# Shaping a nanobody against arsenate reductase

The target is a glutaredoxin-dependent arsenate reductase from a Flavobacteriaceae bacterium. The binding site centres on an exposed β-strand edge, with a helix and loops alongside.

Target sequence: MLIYHNPRCRKSREALDYLNQLNIDLSIILYLSNPLNKKNIIDLLSKLKIKAIDLVRKNELLWKSDYSKKILNEDEVISIIIDNPKLIERPVIEYKETAVIARPIEKLYDFLKNIKP

Starting nanobody sequence: QVQLVESGGGLVQAGGSLRLACIASGRTFSIHFTAWFRQAPGKEREFVAAILLELGSTYYGESVKGRFTISRDNAKNTVYLQMNRLKPEDTAVYFCAATDSGYVTVKRASSYNFWGQGTQVTVSS

Modelled complex:
Amino acid sequence: MLIYHNPRCRKSREALDYLNQLNIDLSIILYLSNPLNKKNIIDLLSKLKIKAIDLVRKNELLWKSDYSKKILNEDEVISIIIDNPKLIERPVIEYKETAVIARPIEKLYDFLKNIKP
Amino acid sequence: QVQLVESGGGLVQAGGSLRLACIASGRTFSIHFTAWFRQAPGKEREFVAAILLELGSTYYGESVKGRFTISRDNAKNTVYLQMNRLKPEDTAVYFCAATDSGYVTVKRASSYNFWGQGTQVTVSS
Repeated sequence: MLIYHNPRCRKSREALDYLNQLNIDLSIILYLSNPLNKKNIIDLLSKLKIKAIDLVRKNELLWKSDYSKKILNEDEVISIIIDNPKLIERPVIEYKETAVIARPIEKLYDFLKNIKP
Repeated sequence: QVQLVESGGGLVQAGGSLRLACIASGRTFSIHFTAWFRQAPGKEREFVAAILLELGSTYYGESVKGRFTISRDNAKNTVYLQMNRLKPEDTAVYFCAATDSGYVTVKRASSYNFWGQGTQVTVSS
């Protein structure tokens, strides 16, 4: 099981702490220090079953100032995410071909019930 | 290049305590995780504890949870393992390990690419 983790984010820490208690083989990606490429983002969006715009933290100042009023296609949003990994909504939990944005934490609980780790 | 040196090992009676230190040198700014592993004679290497150096998240093996505490002093490039209520089963060579990778399976030794030489801990009954 993989968590896309931001150590400075409380919601990301809460999800990590919960997963750590489950005695599972947990992998951590520090996506701010280990940047995701285009293939990684496309694969993650497929597992999340969302569009790139739905992965964006729209309340970030950078997004509001530079991008919120533009008409952007999927490839353009992905490129913006790659260049600005702080825009990625977190935490993301991935297992095999599925993923969830664990916001609120109850989405993680539901996700874990469905995959029965 | 990162070099790790362990210290604080020794002989202690059951129920006693020891504090291990792992001092890092070289490109220490690139390290994300530091961990302790141990290996007893004739056994496989076992995960003991790890710490994410940014903001201090900690991880423990089941056999040591509640007895051992991992901590850091980033100013000194040092990670500590406080070992309390030691048992004869804790007897092993303790290795400090670190990684500069942002992708880590925390409890897996193969995720760590820098290793110390180890320090012996012996717990007598």

Residues are numbered sequentially along each chain, without an antibody numbering scheme. Every structure here, and every gain, loss or lack of effect, is computed rather than measured.

In the starting model, the binder's CDR3 loop pairs with the target strand around Ile28, CDR1 lies beside it, and CDR2 reaches the helix and the loop bearing target Pro7 and Arg8. Each mutant is made from, and compared with, the best design so far, called the parent.

## Mutant 1

Problem: Binder Phe33 rests on target Ile28, Gly102 and Thr105 hydrogen-bond to target Leu30 and Ser27, and Arg108 pairs with target Asp25. What follows from changing Phe33 to Leu, Gly102 to Asn, Thr105 to Ser and Arg108 to Tyr?

Solution: The mutant ranks far worse. It yields no reliable model of the complex, so the loss cannot be traced to any one replacement.

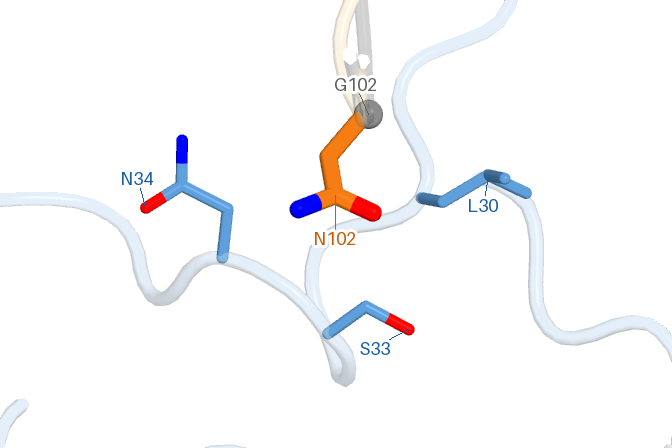
Gly102 to Asn near target Leu30, Ser33 and Asn34, with the old side chain in gray, the new in orange and target residues in blue. Here and below, any dashes link polar atoms that lie close in one sampled model; the discussion ignores those that don't recur across predictions.

## Mutant 2

Problem: Binder Val106, in CDR3, sits against target Ile28. How does Val106 to Ile fare?

Solution: Predicted binding is improved, and this mutant becomes the parent. Ile106 keeps the Ile28 contact and adds a backbone hydrogen bond with target Leu26, while binder Tyr59 loses touch with Ile28. The larger, still β-branched side chain may fit the strand edge more snugly.

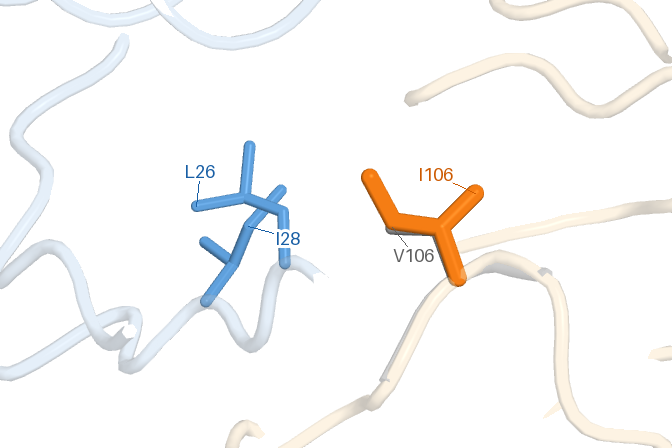
Val106 to Ile beside target Leu26 and Ile28.

## Mutant 3

Problem: Binder Leu55 covers target Pro7 and Arg8, while Gly102 and Ile106 bond to the target backbone at Leu30 and Leu26. What is the effect of Leu55 to Asp, Gly102 to Ala and Ile106 to Val?

Solution: Predicted binding is essentially unchanged, so the parent stays. Asp55 hydrogen-bonds to target His5 and Ala102 reaches target Ser33 and Asn34, but binder Glu54 loses its salt bridge to Arg8. Gains and losses may cancel. Val106 retains the Leu26 bond, which therefore does not require isoleucine.

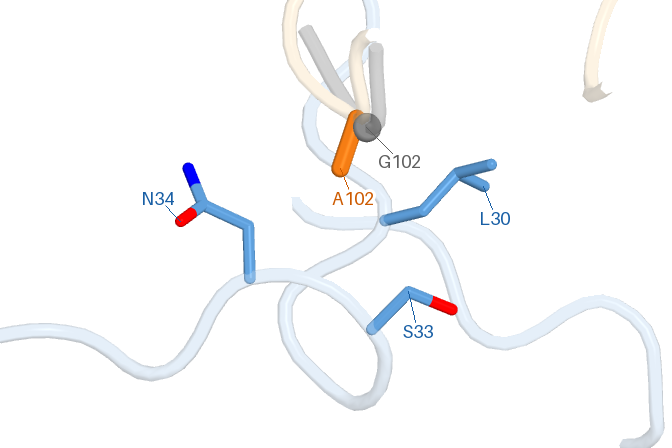
Gly102 to Ala with target Leu30, Ser33 and Asn34.

## Mutant 4

Problem: Binder Tyr59 leans on the target helix at Leu16 and Asn20, and Tyr103 on target Leu2, Ser27 and Ile29, while Gly102 and Thr105 hydrogen-bond to the strand. What comes of Tyr59 to Trp, Gly102 to Gln, Tyr103 to Met and Thr105 to Leu?

Solution: Predicted binding is greatly reduced, and the binder cannot be placed with confidence. Losing both the ring at 103 and the hydroxyl at 105 could undermine CDR3, though neither loss is isolated here.

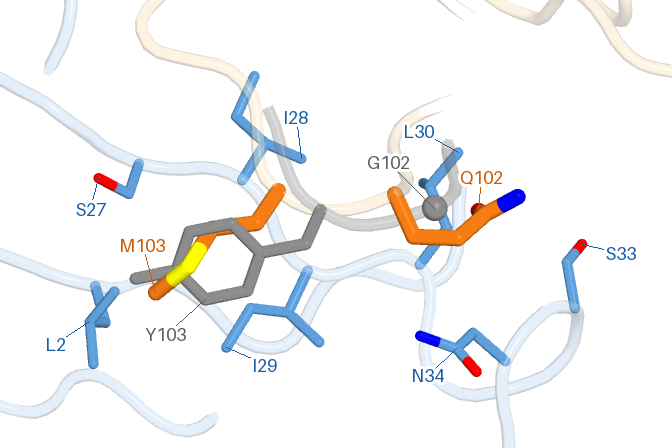
Gly102 to Gln and Tyr103 to Met near target Leu2, Ser27, Ile29 and Leu30.

## Mutant 5

Problem: The ring of binder Tyr103 lies across target Leu2, Ser27 and Ile29. What does Tyr103 to Phe do?

Solution: It ranks about the same and is not kept. Phenylalanine meets the same residues, suggesting that the tyrosine hydroxyl adds little on this largely nonpolar patch.

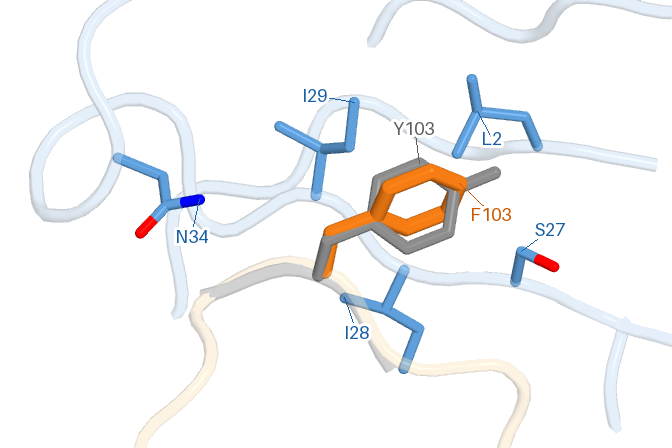
Tyr103 to Phe against target Leu2, Ser27 and Ile29.

## Mutant 6

Problem: In CDR1, binder His32 contacts target Leu30. What happens with His32 to Val?

Solution: Expected affinity hardly moves, and the parent stands. The shorter valine only grazes Leu30, so the histidine's contact probably contributes little.

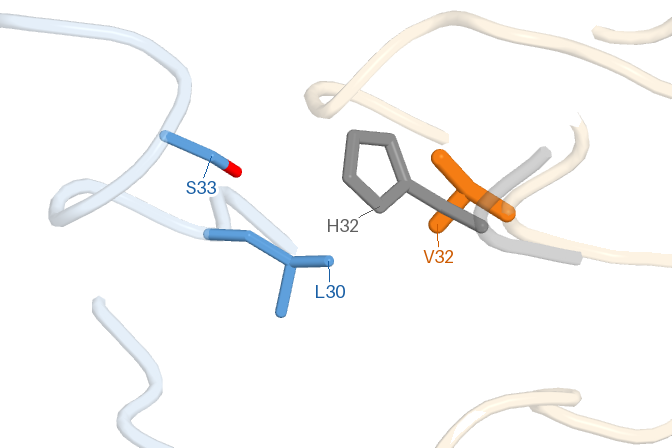
His32 to Val near target Leu30 and Ser33.

## Mutant 7

Problem: Binder Phe33 touches target Ile28, and Val104 bonds to that residue's backbone. Binder Leu55 covers target Pro7 and Arg8, and Thr58 brushes target Asn20. How do Phe33 to Ser, Leu55 to Thr, Thr58 to Lys and Val104 to Ala fare together?

Solution: This mutant is predicted to bind far more weakly, with no dependable bound arrangement. Removing so much hydrophobic bulk may weaken the interface or the loops' own packing, but the individual effects are unknown.

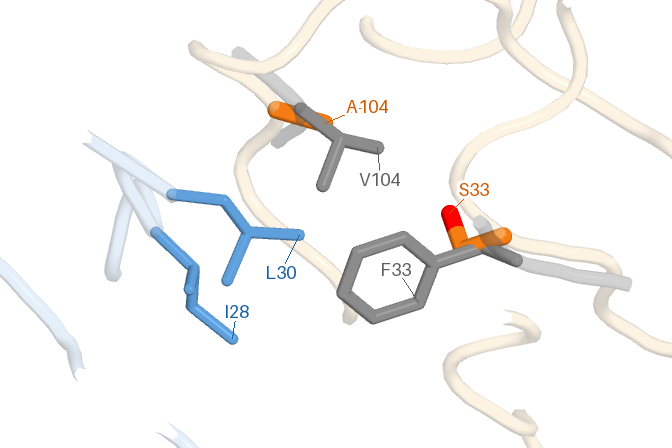
Val104 to Ala and Phe33 to Ser beside target Ile28 and Leu30.

## Mutant 8

Problem: Binder Leu55 lies on target Pro7 and Arg8, Ser57 has no lasting partner, and Tyr103 meets target Leu2, Ser27 and Ile29. What follows from Leu55 to Tyr, Ser57 to Gly and Tyr103 to Phe?

Solution: The combination is expected to enhance affinity, and all three replacements carry forward. The same target residues are touched, so the contacts do not explain the gain. Since Phe103 alone is neutral, CDR2 is the likelier source: tyrosine offers proline and arginine a broad face, and glycine may ease the turn.

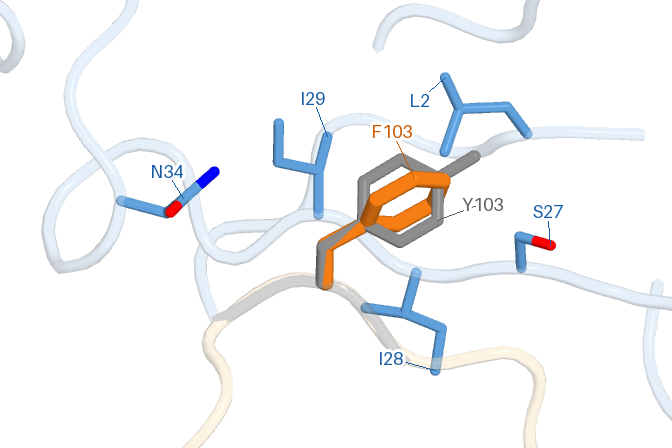
Tyr103 to Phe with target Leu2, Ser27 and Ile29.

## Mutant 9

Problem: Binder Tyr59 touches target Leu16 and Asn20, Gly102 bonds to target Leu30, and Arg108 forms a salt bridge with target Asp25. What results from Tyr59 to Thr, Gly102 to Asp and Arg108 to Asn?

Solution: The mutant ranks roughly level with the parent, which stays. Thr59 hydrogen-bonds to Asn20, Asp102 keeps the backbone bond and reaches target Ser33 and Asn34, and Asn108 disengages. The salt bridge appears either dispensable or offset by the new contacts.

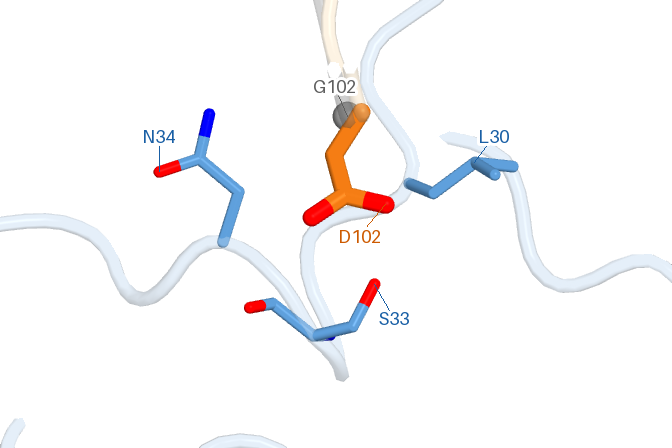
Gly102 to Asp beside target Leu30, Ser33 and Asn34.

## Mutant 10

Problem: Binder Phe33 and Ile106 press against target Ile28, while Val104 pairs with its backbone. What is the effect of Phe33 to Val, Val104 to Thr and Ile106 to Leu?

Solution: Predicted binding is reduced. The backbone bonds survive and Leu106 still meets Ile28, but Val33 no longer holds contact with the target. A poorer hydrophobic enclosure of Ile28 is a plausible cause, to which any of the three could contribute.

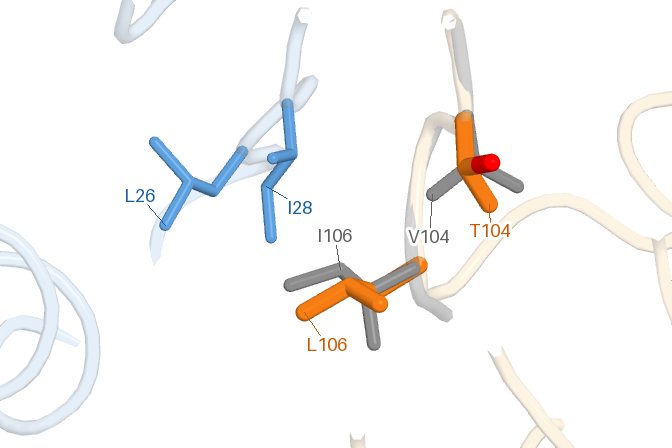
Ile106 to Leu and Val104 to Thr along target Leu26 and Ile28.

## Mutant 11

Problem: Binder His32 touches target Leu30, Leu52 and Tyr55 share target Pro7, and Phe103 covers the patch around target Ile29. What comes of His32 to Leu, Leu52 to Phe, Tyr55 to Lys and Phe103 to Gly?

Solution: Expected affinity falls sharply, and no trustworthy complex emerges. Glycine removes the ring at 103, and lysine would bring positive charge toward target Arg8 and Arg13. Either could hurt, as could the added bulk at 52.

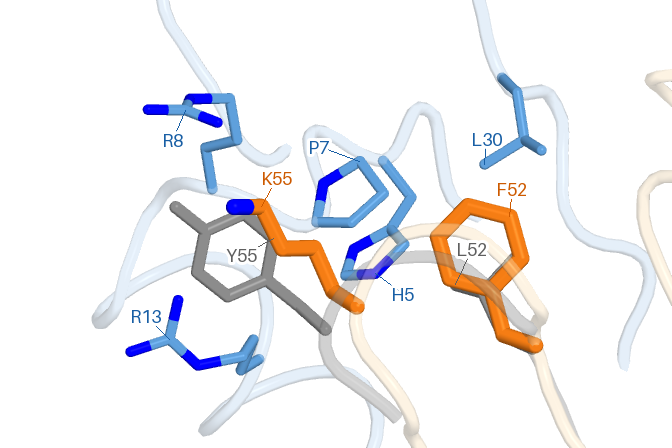
Tyr55 to Lys and Leu52 to Phe near target His5, Pro7, Arg8 and Arg13.

## Mutant 12

Problem: Binder Leu52 and Glu54 touch target Pro7, Glu54 also pairs with target Arg8, and Val104 and Ile106 bond to the target strand. How does the design respond to Leu52 to Phe, Glu54 to Asp, Val104 to Leu and Ile106 to Val?

Solution: It ranks far worse. Phe52 spreads over target His5, Leu16, Ile28 and Leu30 and the strand bonds persist, but the shorter Asp54 loses the salt bridge. Crowding at 52 or 104 may add to that loss; touching more residues need not mean a better fit.

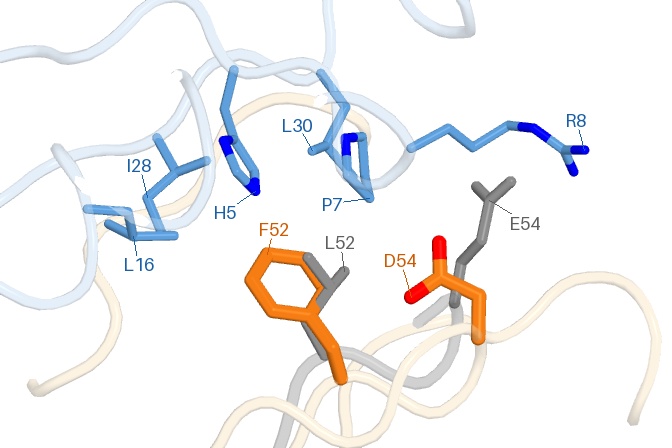
Leu52 to Phe and Glu54 to Asp among target His5, Pro7, Arg8, Leu16 and Ile28.

## Mutant 13

Problem: Binder Thr105 hydrogen-bonds to target Ser27. What does Thr105 to Pro do?

Solution: The replacement is expected to reduce affinity. Proline only skims target Leu26 and Ser27, and the hydrogen bond is gone. Lacking both a hydroxyl and a backbone NH, it probably suits this paired strand poorly.

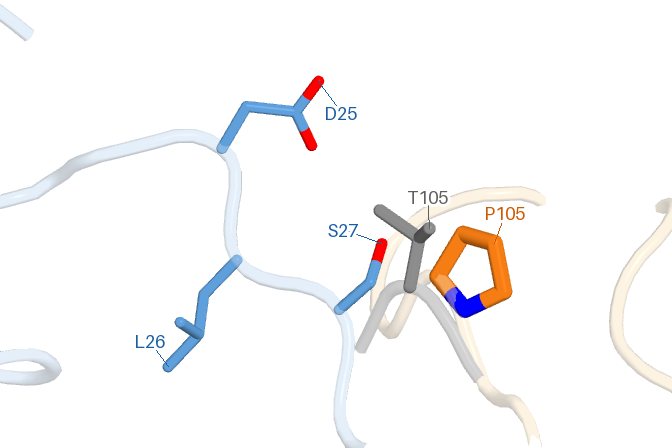
Thr105 to Pro opposite target Asp25, Leu26 and Ser27.

## Mutant 14

Problem: Binder Phe33 meets target Ile28, Tyr55 covers target Pro7 and Arg8, and Thr58 and Thr105 hydrogen-bond to target Asn20 and Ser27. What follows from Phe33 to Ile, Tyr55 to Arg, Thr58 to Ser and Thr105 to Pro?

Solution: Weaker binding is predicted. Ser58 preserves the backbone bond to Asn20, but Ile33 scarcely reaches Ile28, Arg55 sits near the like-charged target Arg13, and Pro105 touches Ser27 without bonding. Proline alone is already costly, so the others' share is uncertain.

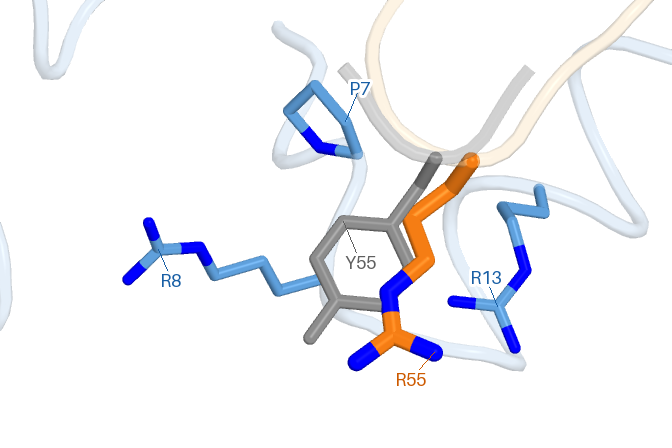
Tyr55 to Arg near target Pro7, Arg8 and Arg13.

## Mutant 15

Problem: Binder Leu52, Glu54 and Tyr55 surround target Pro7, while Glu54 and Arg108 form salt bridges with target Arg8 and Asp25. What happens with Leu52 to Met, Glu54 to Trp, Tyr55 to Glu and Arg108 to Ser?

Solution: Predicted binding is about unchanged, and the parent is retained. Met52 adds target His5 to its Pro7 contact and Glu55 stays on Pro7, while Trp54 and Ser108 find no stable partner. Neither salt bridge seems essential, though methionine or an acid near the target's arginines may compensate.

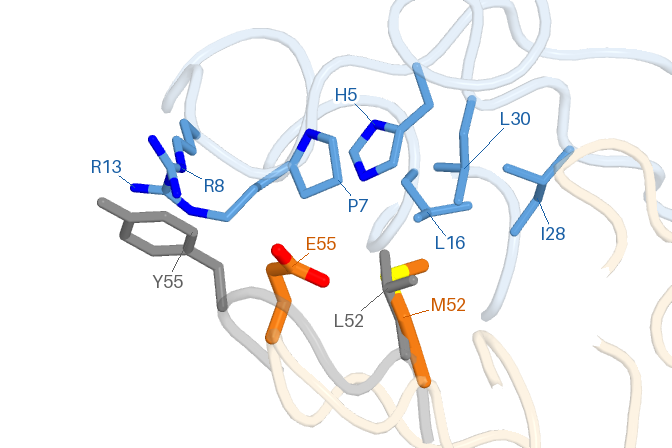
Leu52 to Met and Tyr55 to Glu with target His5, Pro7, Arg8 and Arg13.

## Mutant 16

Problem: Binder Leu52 touches target Pro7, Glu54 pairs with target Arg8, and Phe103 lies over target Leu2, Ser27 and Ile29. How do Leu52 to Arg, Glu54 to Asn and Phe103 to Thr fare?

Solution: A large drop in affinity is predicted, and the binder's placement becomes uncertain. Making CDR2 more positive beside the target's arginines may be unfavorable, as may trading the ring at 103 for a small polar group.

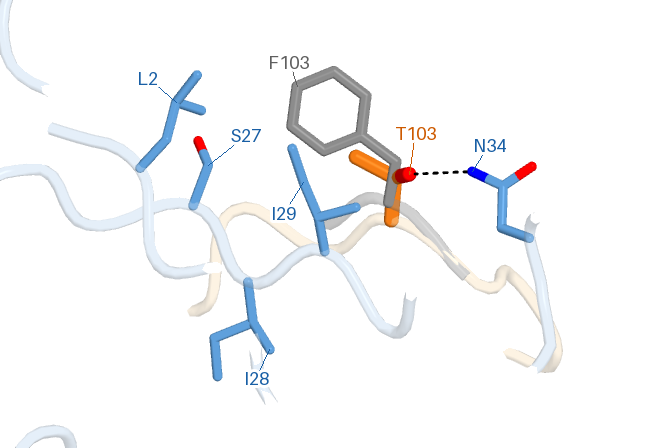
Phe103 to Thr near target Leu2, Ser27 and Ile29.

## Mutant 17

Problem: Binder His32 touches target Leu30, Thr34 makes no consistent contact, Leu52 meets target Pro7, and Lys107 hydrogen-bonds to target Asn23. What results from His32 to Lys, Thr34 to Met, Leu52 to Met and Lys107 to Arg?

Solution: The mutant is predicted to bind more tightly and becomes the parent. Lys32 stays on Leu30, Met52 shifts to target His5, Met34 still lacks a target partner, and Arg107 merely brushes target Ile24 and Asp25. Binder Phe103 loses target Ser27. These contacts do not readily explain the gain, which might come from the fit of Met52 or from internal packing by Met34.

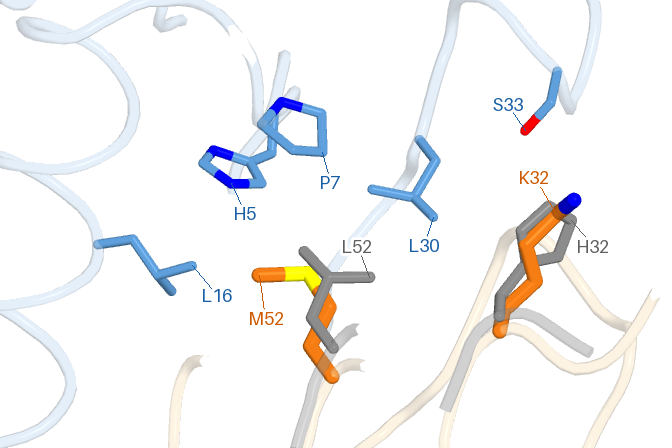
Leu52 to Met and His32 to Lys beside target His5, Pro7 and Leu30.

## Mutant 18

Problem: Binder Gly102 and Thr105 hydrogen-bond to target Leu30 and Ser27, and Phe103 rests on target Ile29. What comes of Gly102 to Asp, Phe103 to Val and Thr105 to Ser?

Solution: The mutant ranks worse and is set aside. Those contacts persist, Asp102 adds target Ser33 and Asn34, and binder Met52 and Arg107 gain target Pro7 and Asn20. However, binder Thr58 and Ile106 lose their backbone bonds to target Asn20 and Leu26, and Phe33 leaves target Leu30. The altered CDR3 may seat the whole binder less well.

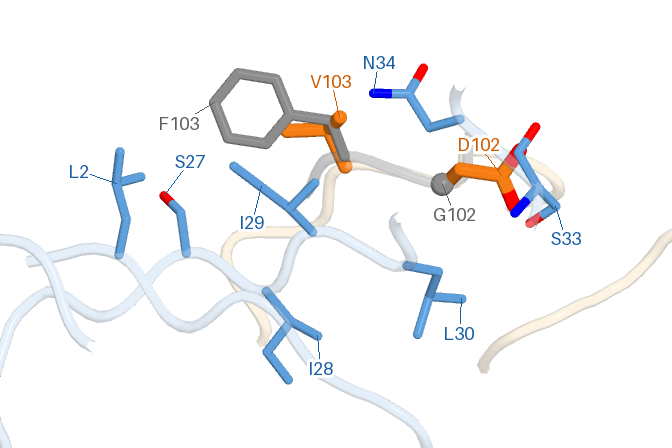
Gly102 to Asp and Phe103 to Val with target Ile29, Leu30, Ser33 and Asn34.

## What the target wants from a binder

Mutant 17 is the best design overall and ranks far better than the start. It carries His32 to Lys, Thr34 to Met, Leu52 to Met, Leu55 to Tyr, Ser57 to Gly, Tyr103 to Phe, Val106 to Ile and Lys107 to Arg, and its interface is modelled with confidence.

Final sequence: QVQLVESGGGLVQAGGSLRLACIASGRTFSIKFMAWFRQAPGKEREFVAAIMLEYGGTYYGESVKGRFTISRDNAKNTVYLQMNRLKPEDTAVYFCAATDSGFVTIRRASSYNFWGQGTQVTVSS

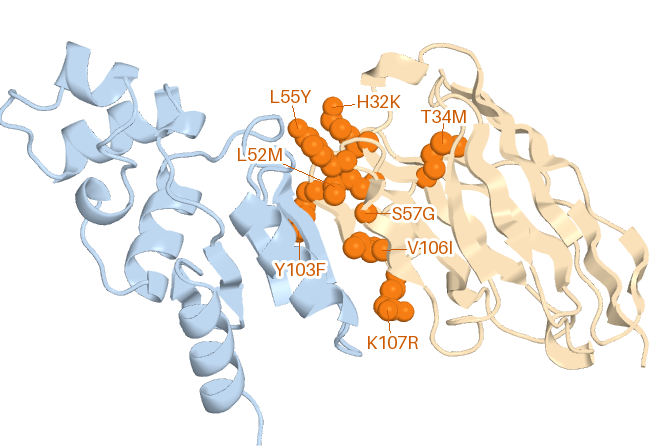
The whole final complex, with the target in pale blue, the binder in pale orange and side chains that differ from the start as orange spheres.

The predictions favor a CDR3 that extends the target's sheet, with binder positions 102, 104 and 106 pairing with the backbone of target Leu30, Ile28 and Leu26. The preferred side chains are an aromatic ring at 103 over target Ile29, valine at 104, a hydrogen-bonding threonine at 105 facing target Ser27, and isoleucine at 106, the only gain shown by a lone replacement. Binder Phe33 completes the hydrophobic cover of Ile28 and Leu30.

In CDR2, the favored combination sets a flexible Met52 against target His5, Glu54 and Tyr55 against target Pro7 and Arg8, and Thr58 and Tyr59 along the target helix. Binder positions 32 and 108 appear more forgiving.

The predictions argue most directly against proline at 105. On the weaker evidence of combined replacements, they also disfavor shrinking Phe33, removing the ring at 103, placing phenylalanine at 52, and adding positive charge at 52 or 55, near the target's own arginines.